# Nanobody design against a RusA family endodeoxyribonuclease

The target is a RusA family crossover junction endodeoxyribonuclease from *Acidaminococcus fermentans*.

Target sequence: MAEREGDVYVFIIKGRPITKKNSSRWAGRGKLLPSASYKAYAQAALWQLKQQMRAQGLDPSGREPIPYAMAVTCHYWMPNRQSWPDLVGLLQATSDILQEAGIIQDDGLIVDYGNSHIEGISKENPKVDITIRTIPPGDPVYKINPKLKGVKE

Starting nanobody, numbered sequentially along the chain: QVQLQESGGGLVQAGGSLRLSCAASGSIGEILFRGWYRQAPGKQRELVAAITDSGNPVYANSVKGRFTISRDNAANTVYLQMNSLKPEDTAVYYCNVLLEDADGDLDAYWGQGTQVTVSS

Every structure and outcome here is a model's prediction, and none is a laboratory measurement.

## Trial 1

The starting nanobody, the first template, receives asparagine in place of Thr52 and histidine in place of Val58 in CDR2, and tyrosine in place of both Asn96 and Glu100 in CDR3. The variant comes out far behind in the prediction.

In the template, Thr52 touches the target's Ile12 and hydrogen-bonds to its Asp129. Val58 rests against target Val10, Glu100 forms a salt bridge with Lys14, and Asn96 only grazes Ala55. The variant cannot be placed reliably on the target, so no single change can be blamed.

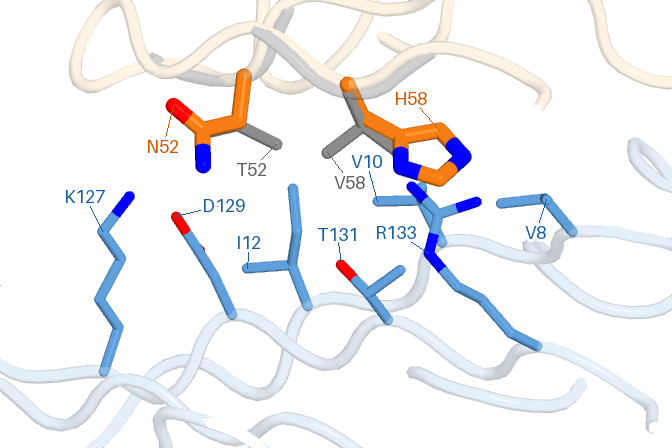
Histidine in place of Val58 and asparagine in place of Thr52, overlaid on the earlier pose near target Val10, Ile12 and Asp129, with old side chains gray, new ones orange and target residues blue. Dashes in these pictures mark polar contacts in a single prediction; the discussion ignores those that don't recur across predictions.

## Trial 2

Lysine in place of Asn56, in CDR2, leaves predicted binding about the same.

The asparagine hardly reaches the target's Trp77 and Glu119. The longer lysine lies against both and forms a salt bridge with Glu119. That bridge may be too exposed to water to add much, and the template keeps Asn56.

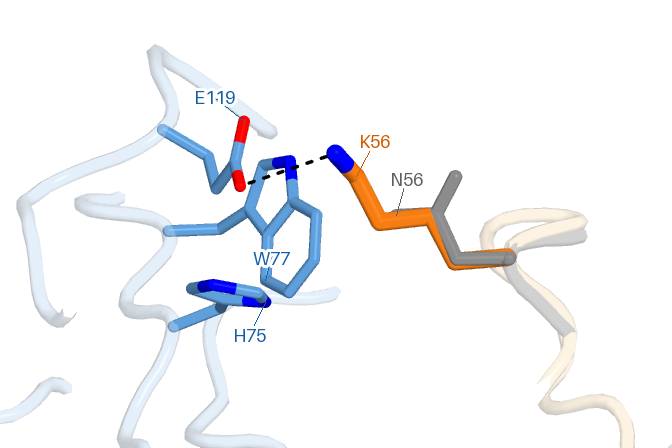
Lysine in place of Asn56, beside target His75, Trp77 and Glu119.

## Trial 3

With tyrosine in place of Asp53 in CDR2, the variant comes out level in the prediction.

Asp53 hydrogen-bonds to the target's Asn125 and pairs with its Lys127, but sits near the like-charged Asp129. Tyrosine lies against Trp77 and Lys127, hydrogen-bonds to Lys127, and makes a backbone hydrogen bond with Asp129. The pose shifts, and the binder's Glu30 trades its salt bridge with target Lys14 for a hydrogen bond to Asn125. Gains and losses appear to cancel, and Asp53 stays.

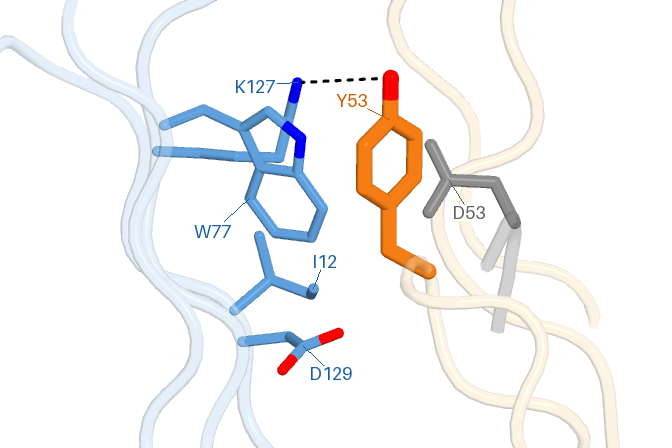
Tyrosine in place of Asp53 near target Trp77, Lys127 and Asp129, with the old binder overlaid on the new pose.

## Trial 4

Threonine in place of Asp53 is predicted to weaken binding.

Threonine still touches and hydrogen-bonds to the target's Lys127, but the salt bridge and the bond to Asn125 are gone. Tyrosine also gives these up, so the difference may be that threonine is too small to compensate by reaching Trp77. The template is unchanged.

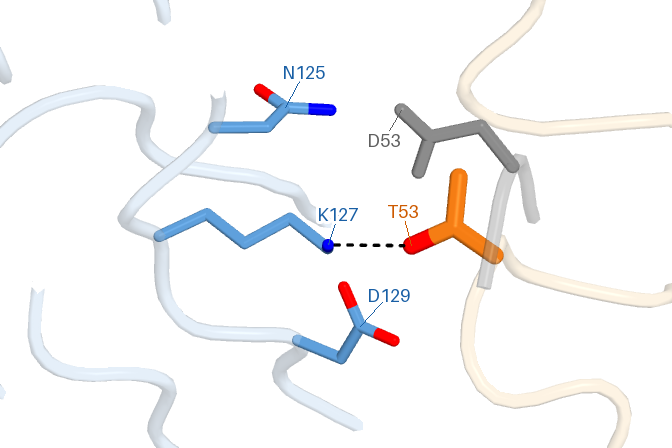
Threonine in place of Asp53, with target Asn125, Lys127 and Asp129.

## Trial 5

Phenylalanine in place of Leu32, in CDR1, makes no clear difference to predicted binding.

Leucine lies against the target's Lys14, and the ring extends that contact to Ile12 and Gln52. However, the binder's Glu30 loses its salt bridge to Lys14, and its Leu106 leaves target Gln48. These losses may offset the wider packing, and Leu32 stays.

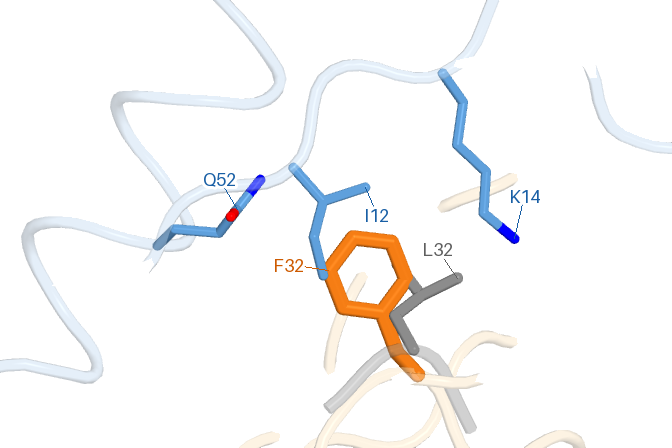
Phenylalanine in place of Leu32, among target Ile12, Lys14 and Gln52.

## Trial 6

With arginine in place of Phe33 in CDR1, the variant is expected to be a stronger binder.

Phenylalanine contacts only the target's Val10. Arginine lies along Val10 and Ile12, and hydrogen-bonds to the Val10 backbone and to Gln52. Its long stem and polar tip seem to suit a spot where a hydrophobic strand meets a polar helix residue. In the framework, Tyr37 gains contact with target Gln56 and Leu47 with Val10, though Asp53 in CDR2 loses its bond to Asn125. This variant becomes the template.

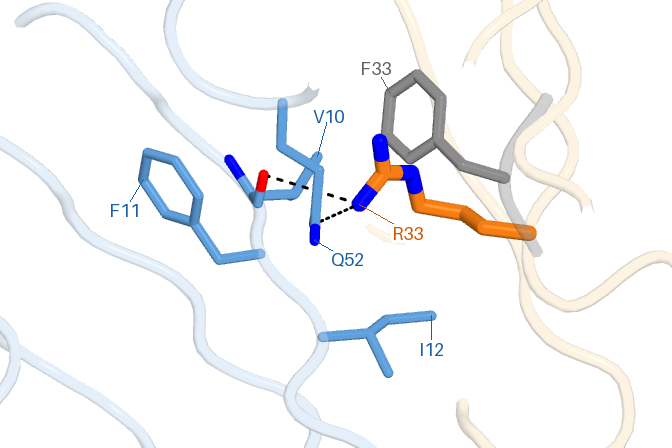
Arginine in place of Phe33, with target Val10, Phe11, Ile12 and Gln52.

## Trial 7

This trial puts threonine in place of Leu32, leucine in place of Tyr59 in CDR2, and, in CDR3, phenylalanine in place of Leu98 and valine in place of Ala108. Together they are predicted to weaken binding greatly.

Thr32 still meets the target's Lys14, and Leu59 keeps the backbone hydrogen bond to Arg133. Phe98 retains leucine's contact with Gln52 but loses Ile12, while position 108 goes from brushing Ala55 to brushing Gln51. The binder's Leu106 also leaves target Gln48. These modest differences do not explain so large a drop, and the changes are discarded.

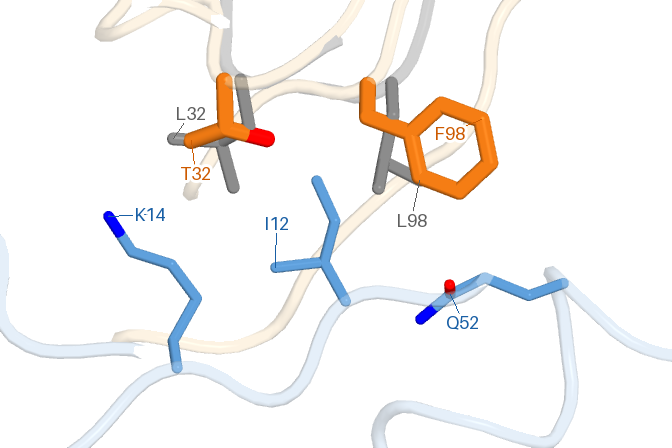
Phenylalanine in place of Leu98 and threonine in place of Leu32, near target Ile12, Lys14 and Gln52.

## Trial 8

The variant has tyrosine in place of Leu32, alanine in place of Val58, and, in CDR3, leucine in place of Asp105 and isoleucine in place of Ala108. It is expected to be a weaker binder.

Tyr32 adds contact with the target's Ile12 and a hydrogen bond to Asn125, and Ile108 settles against Gln51 and Gln52. Against that, Ala58 loosens valine's hold on Val10 and Thr131, and Leu105 loses the aspartate's contact and hydrogen bond with Trp47. The losses may outweigh the gains, but their shares cannot be separated. The template stands.

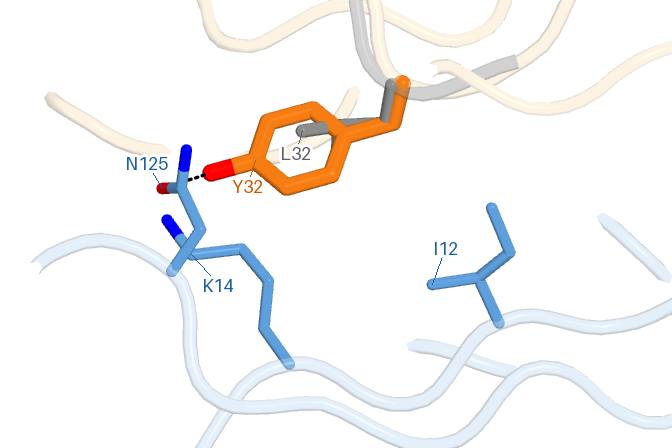
Tyrosine in place of Leu32, with target Ile12, Lys14 and Asn125.

## Trial 9

CDR2 takes tyrosine in place of Ala50, serine in place of Thr52 and glutamine in place of Tyr59, while CDR3 takes histidine in place of Leu98. In the prediction, this combination falls far behind.

In the template, Ala50 skims the target's Val10, Thr52 bonds to Asp129, the Tyr59 backbone bonds to Arg133, and Leu98 touches Ile12 and Gln52. No dependable arrangement emerges for the variant. Crowding by Tyr50 or a polar histidine beside Ile12 could contribute, but neither is tested alone. Nothing is carried forward.

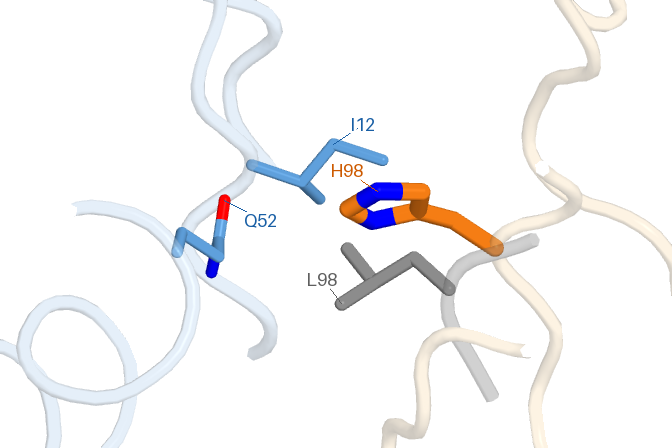
Histidine in place of Leu98, with target Ile12 and Gln52.

## Trial 10

CDR1 receives arginine in place of Glu30, tyrosine in place of Leu32 and isoleucine in place of Arg33, and CDR2 receives arginine in place of Asn56. The set is predicted to strengthen binding.

Arg30 lies against the target's Asn125, giving up glutamate's hydrogen bond there and its salt bridge to Lys14. Tyr32 spreads from Lys14 onto Ile12, Lys127 and Asn125, hydrogen-bonding to the last. Ile33 drops arginine's hydrogen bonds but covers the hydrophobic run of Val10, Phe11 and Ile12. Where Asn56 had no stable contact, Arg56 hydrogen-bonds to His75 and pairs with Glu119. The binder's Gly104 also gains a backbone hydrogen bond with target Lys14.

Broader coverage of the target's strands is a plausible reason, but the credit belongs to the group, since Tyr32 is also present in trial 8. All these changes enter the template.

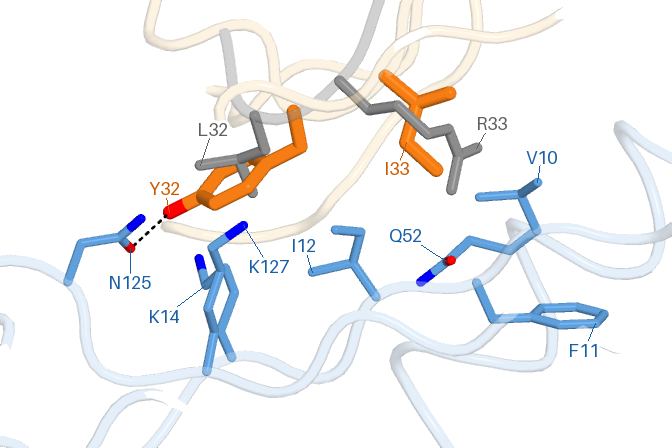
Isoleucine in place of Arg33 and tyrosine in place of Leu32, with target Val10, Phe11, Ile12, Lys14, Asn125 and Lys127.

## Trial 11

Alanine in place of Val58, now on its own, comes out even in the prediction.

Valine sits against the target's Val10 and Thr131, whereas alanine only skims these and Val8. The binder's Ala50 gains contact with Val10, perhaps compensating. This makes Ala58 a less likely cause of the setback in trial 8, although the template differs. Val58 stays.

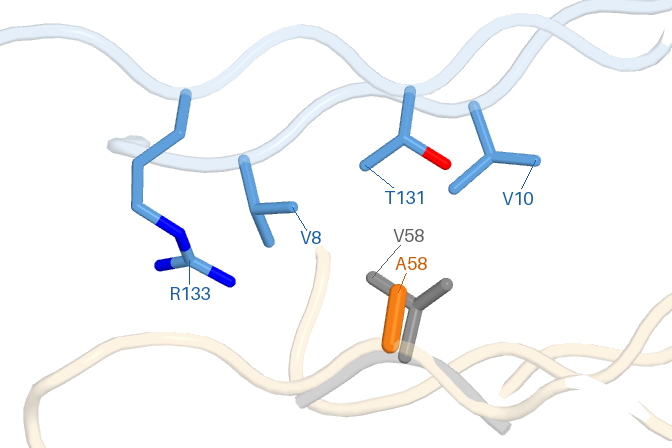
Alanine in place of Val58, facing target Val8, Val10 and Thr131.

## Trial 12

Predicted binding holds steady with isoleucine in place of Ser54 in CDR2.

Isoleucine keeps serine's contact with the target's Trp77 but cannot hydrogen-bond to Asp129, and the binder's Thr52 loses its own bond to that aspartate. Either these bonds contribute little, or a larger nonpolar side chain against Trp77 makes up for them. The template keeps Ser54.

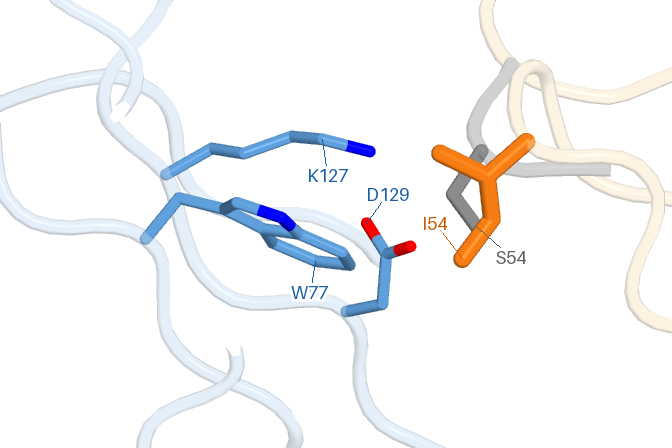
Isoleucine in place of Ser54, near target Trp77, Lys127 and Asp129.

## Trial 13

This variant carries aspartate in place of both Arg30 and Ser54, glycine in place of Ala50 and leucine in place of Tyr59. It is expected to be a much weaker binder.

Asp30 loses the target's Asn125, and Gly50 loses a light touch on Val10. Leu59 no longer makes the backbone bond to Arg133 and only grazes Val8. Asp54 still meets Trp77, but replaces a hydrogen bond to Asp129 with a negative charge near both Asp129 and Glu119. Since isoleucine tolerates losing that bond, repulsion is a reasonable suspect, though it is not isolated here. The changes are dropped.

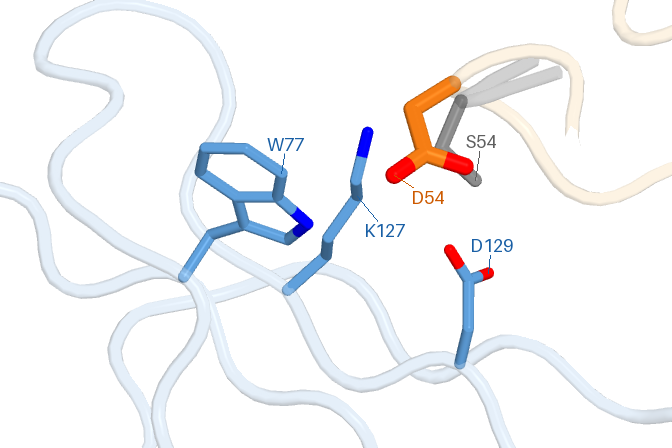
Aspartate in place of Ser54, near target Trp77, Lys127 and Asp129.

## Trial 14

The changes are lysine in place of Arg30, phenylalanine in place of Tyr32, isoleucine in place of Arg56 and, in CDR3, serine in place of Leu106. The variant comes out behind in the prediction.

Lys30 scarcely reaches the target's Asn125. Phe32, lacking the hydroxyl, loses the bond to Asn125 and retains only Lys14. Ile56 exchanges the polar links to His75 and Glu119 for contact with Trp77. Ser106 gives up packing against Lys14 and Gln48 for a backbone hydrogen bond with Gln51. Any of these losses could matter, and the template is retained.

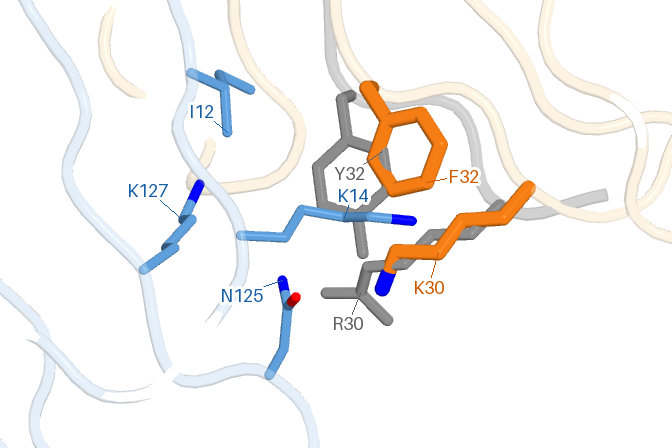
Phenylalanine in place of Tyr32 and lysine in place of Arg30, with target Ile12, Lys14, Asn125 and Lys127.

## Trial 15

Glycine in place of Leu106 is predicted to weaken binding.

Leucine spans the target's strand residue Lys14 and helix residue Gln48, while glycine merely brushes Gln51. The binder's Tyr32 also loses its hydrogen bond to target Asn125. Together with the serine variant, this suggests that nonpolar bulk is useful here, though glycine may also loosen the loop. Leu106 stays.

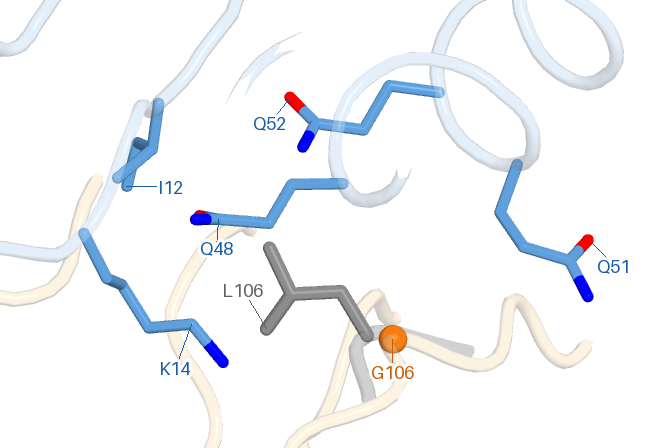
Glycine in place of Leu106, with target Lys14, Gln48 and Gln51.

## Trial 16

With phenylalanine in place of Thr52, the variant comes out ahead in the prediction.

Threonine touches and hydrogen-bonds to the target's Asp129. The ring gives up the bond but keeps the contact, and also covers Val10 and Ile12. The binder's Leu47 and Ala50 close onto Val10 as well. Burying this hydrophobic patch appears to be worth more than the hydrogen bond, and Phe52 joins the template.

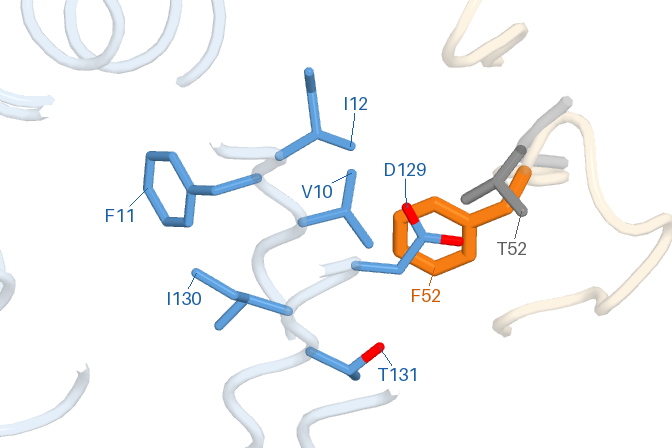
Phenylalanine in place of Thr52, with target Val10, Ile12 and Asp129.

## Trial 17

Alanine in place of Val58, tried on the updated template, leaves predicted binding essentially unchanged.

Valine now contacts the target's Val8, Val10 and Thr131, and alanine reaches each only lightly. As in trial 11, this packing seems dispensable, perhaps because other binder residues also cover Val10. Val58 is kept.

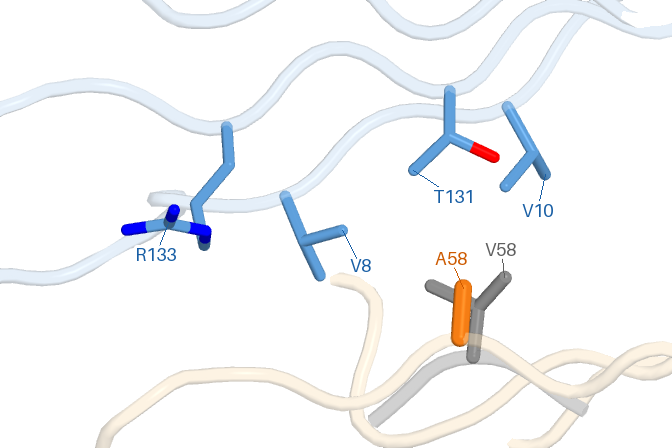
Alanine in place of Val58, beside target Val8, Val10 and Thr131.

## What this target wants from a binder

The best design is the variant from trial 16, with Arg30, Tyr32, Ile33, Phe52 and Arg56. It is expected to be a much stronger binder than the starting nanobody, and its interface is modelled with confidence.

Final sequence: QVQLQESGGGLVQAGGSLRLSCAASGSIGRIYIRGWYRQAPGKQRELVAAIFDSGRPVYANSVKGRFTISRDNAANTVYLQMNSLKPEDTAVYYCNVLLEDADGDLDAYWGQGTQVTVSS

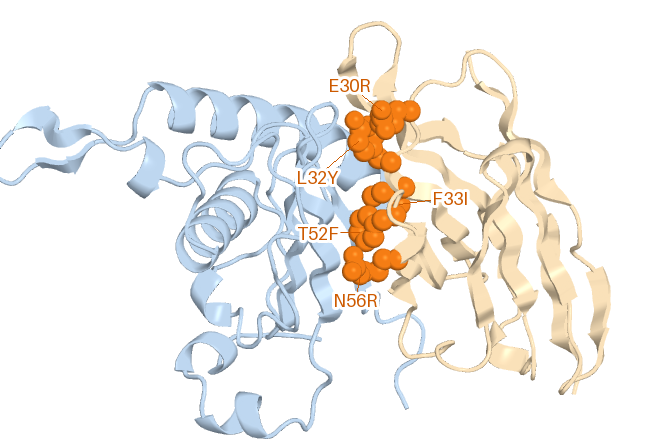
The final complex, with the target pale blue, the binder pale orange and side chains that differ from the start as orange spheres.

The predictions favor covering the target's hydrophobic strand at Val10 and Ile12. An aromatic ring at binder position 52 has the most direct support. Position 33 does well with a side chain that reaches both residues, either arginine or, within a group of changes, isoleucine. Position 106 favors a bulky nonpolar residue between target Lys14 and Gln48.

Around this core, the preferred design uses polar partners. Tyr32 hydrogen-bonds to target Asn125, with Arg30 alongside, and Arg56 engages His75 and Glu119, though these are supported only as a set. Asp53 pairs with target Lys127, and Glu100 with Lys14. Binder position 58 tolerates alanine, and position 54 tolerates isoleucine.

The predictions argue against glycine at 106 and threonine at 53. Less certainly, they discourage a negative charge at 54, near the target's Glu119 and Asp129. They also caution against judging a change by one new contact, since a salt bridge from Lys56 brings no clear predicted gain.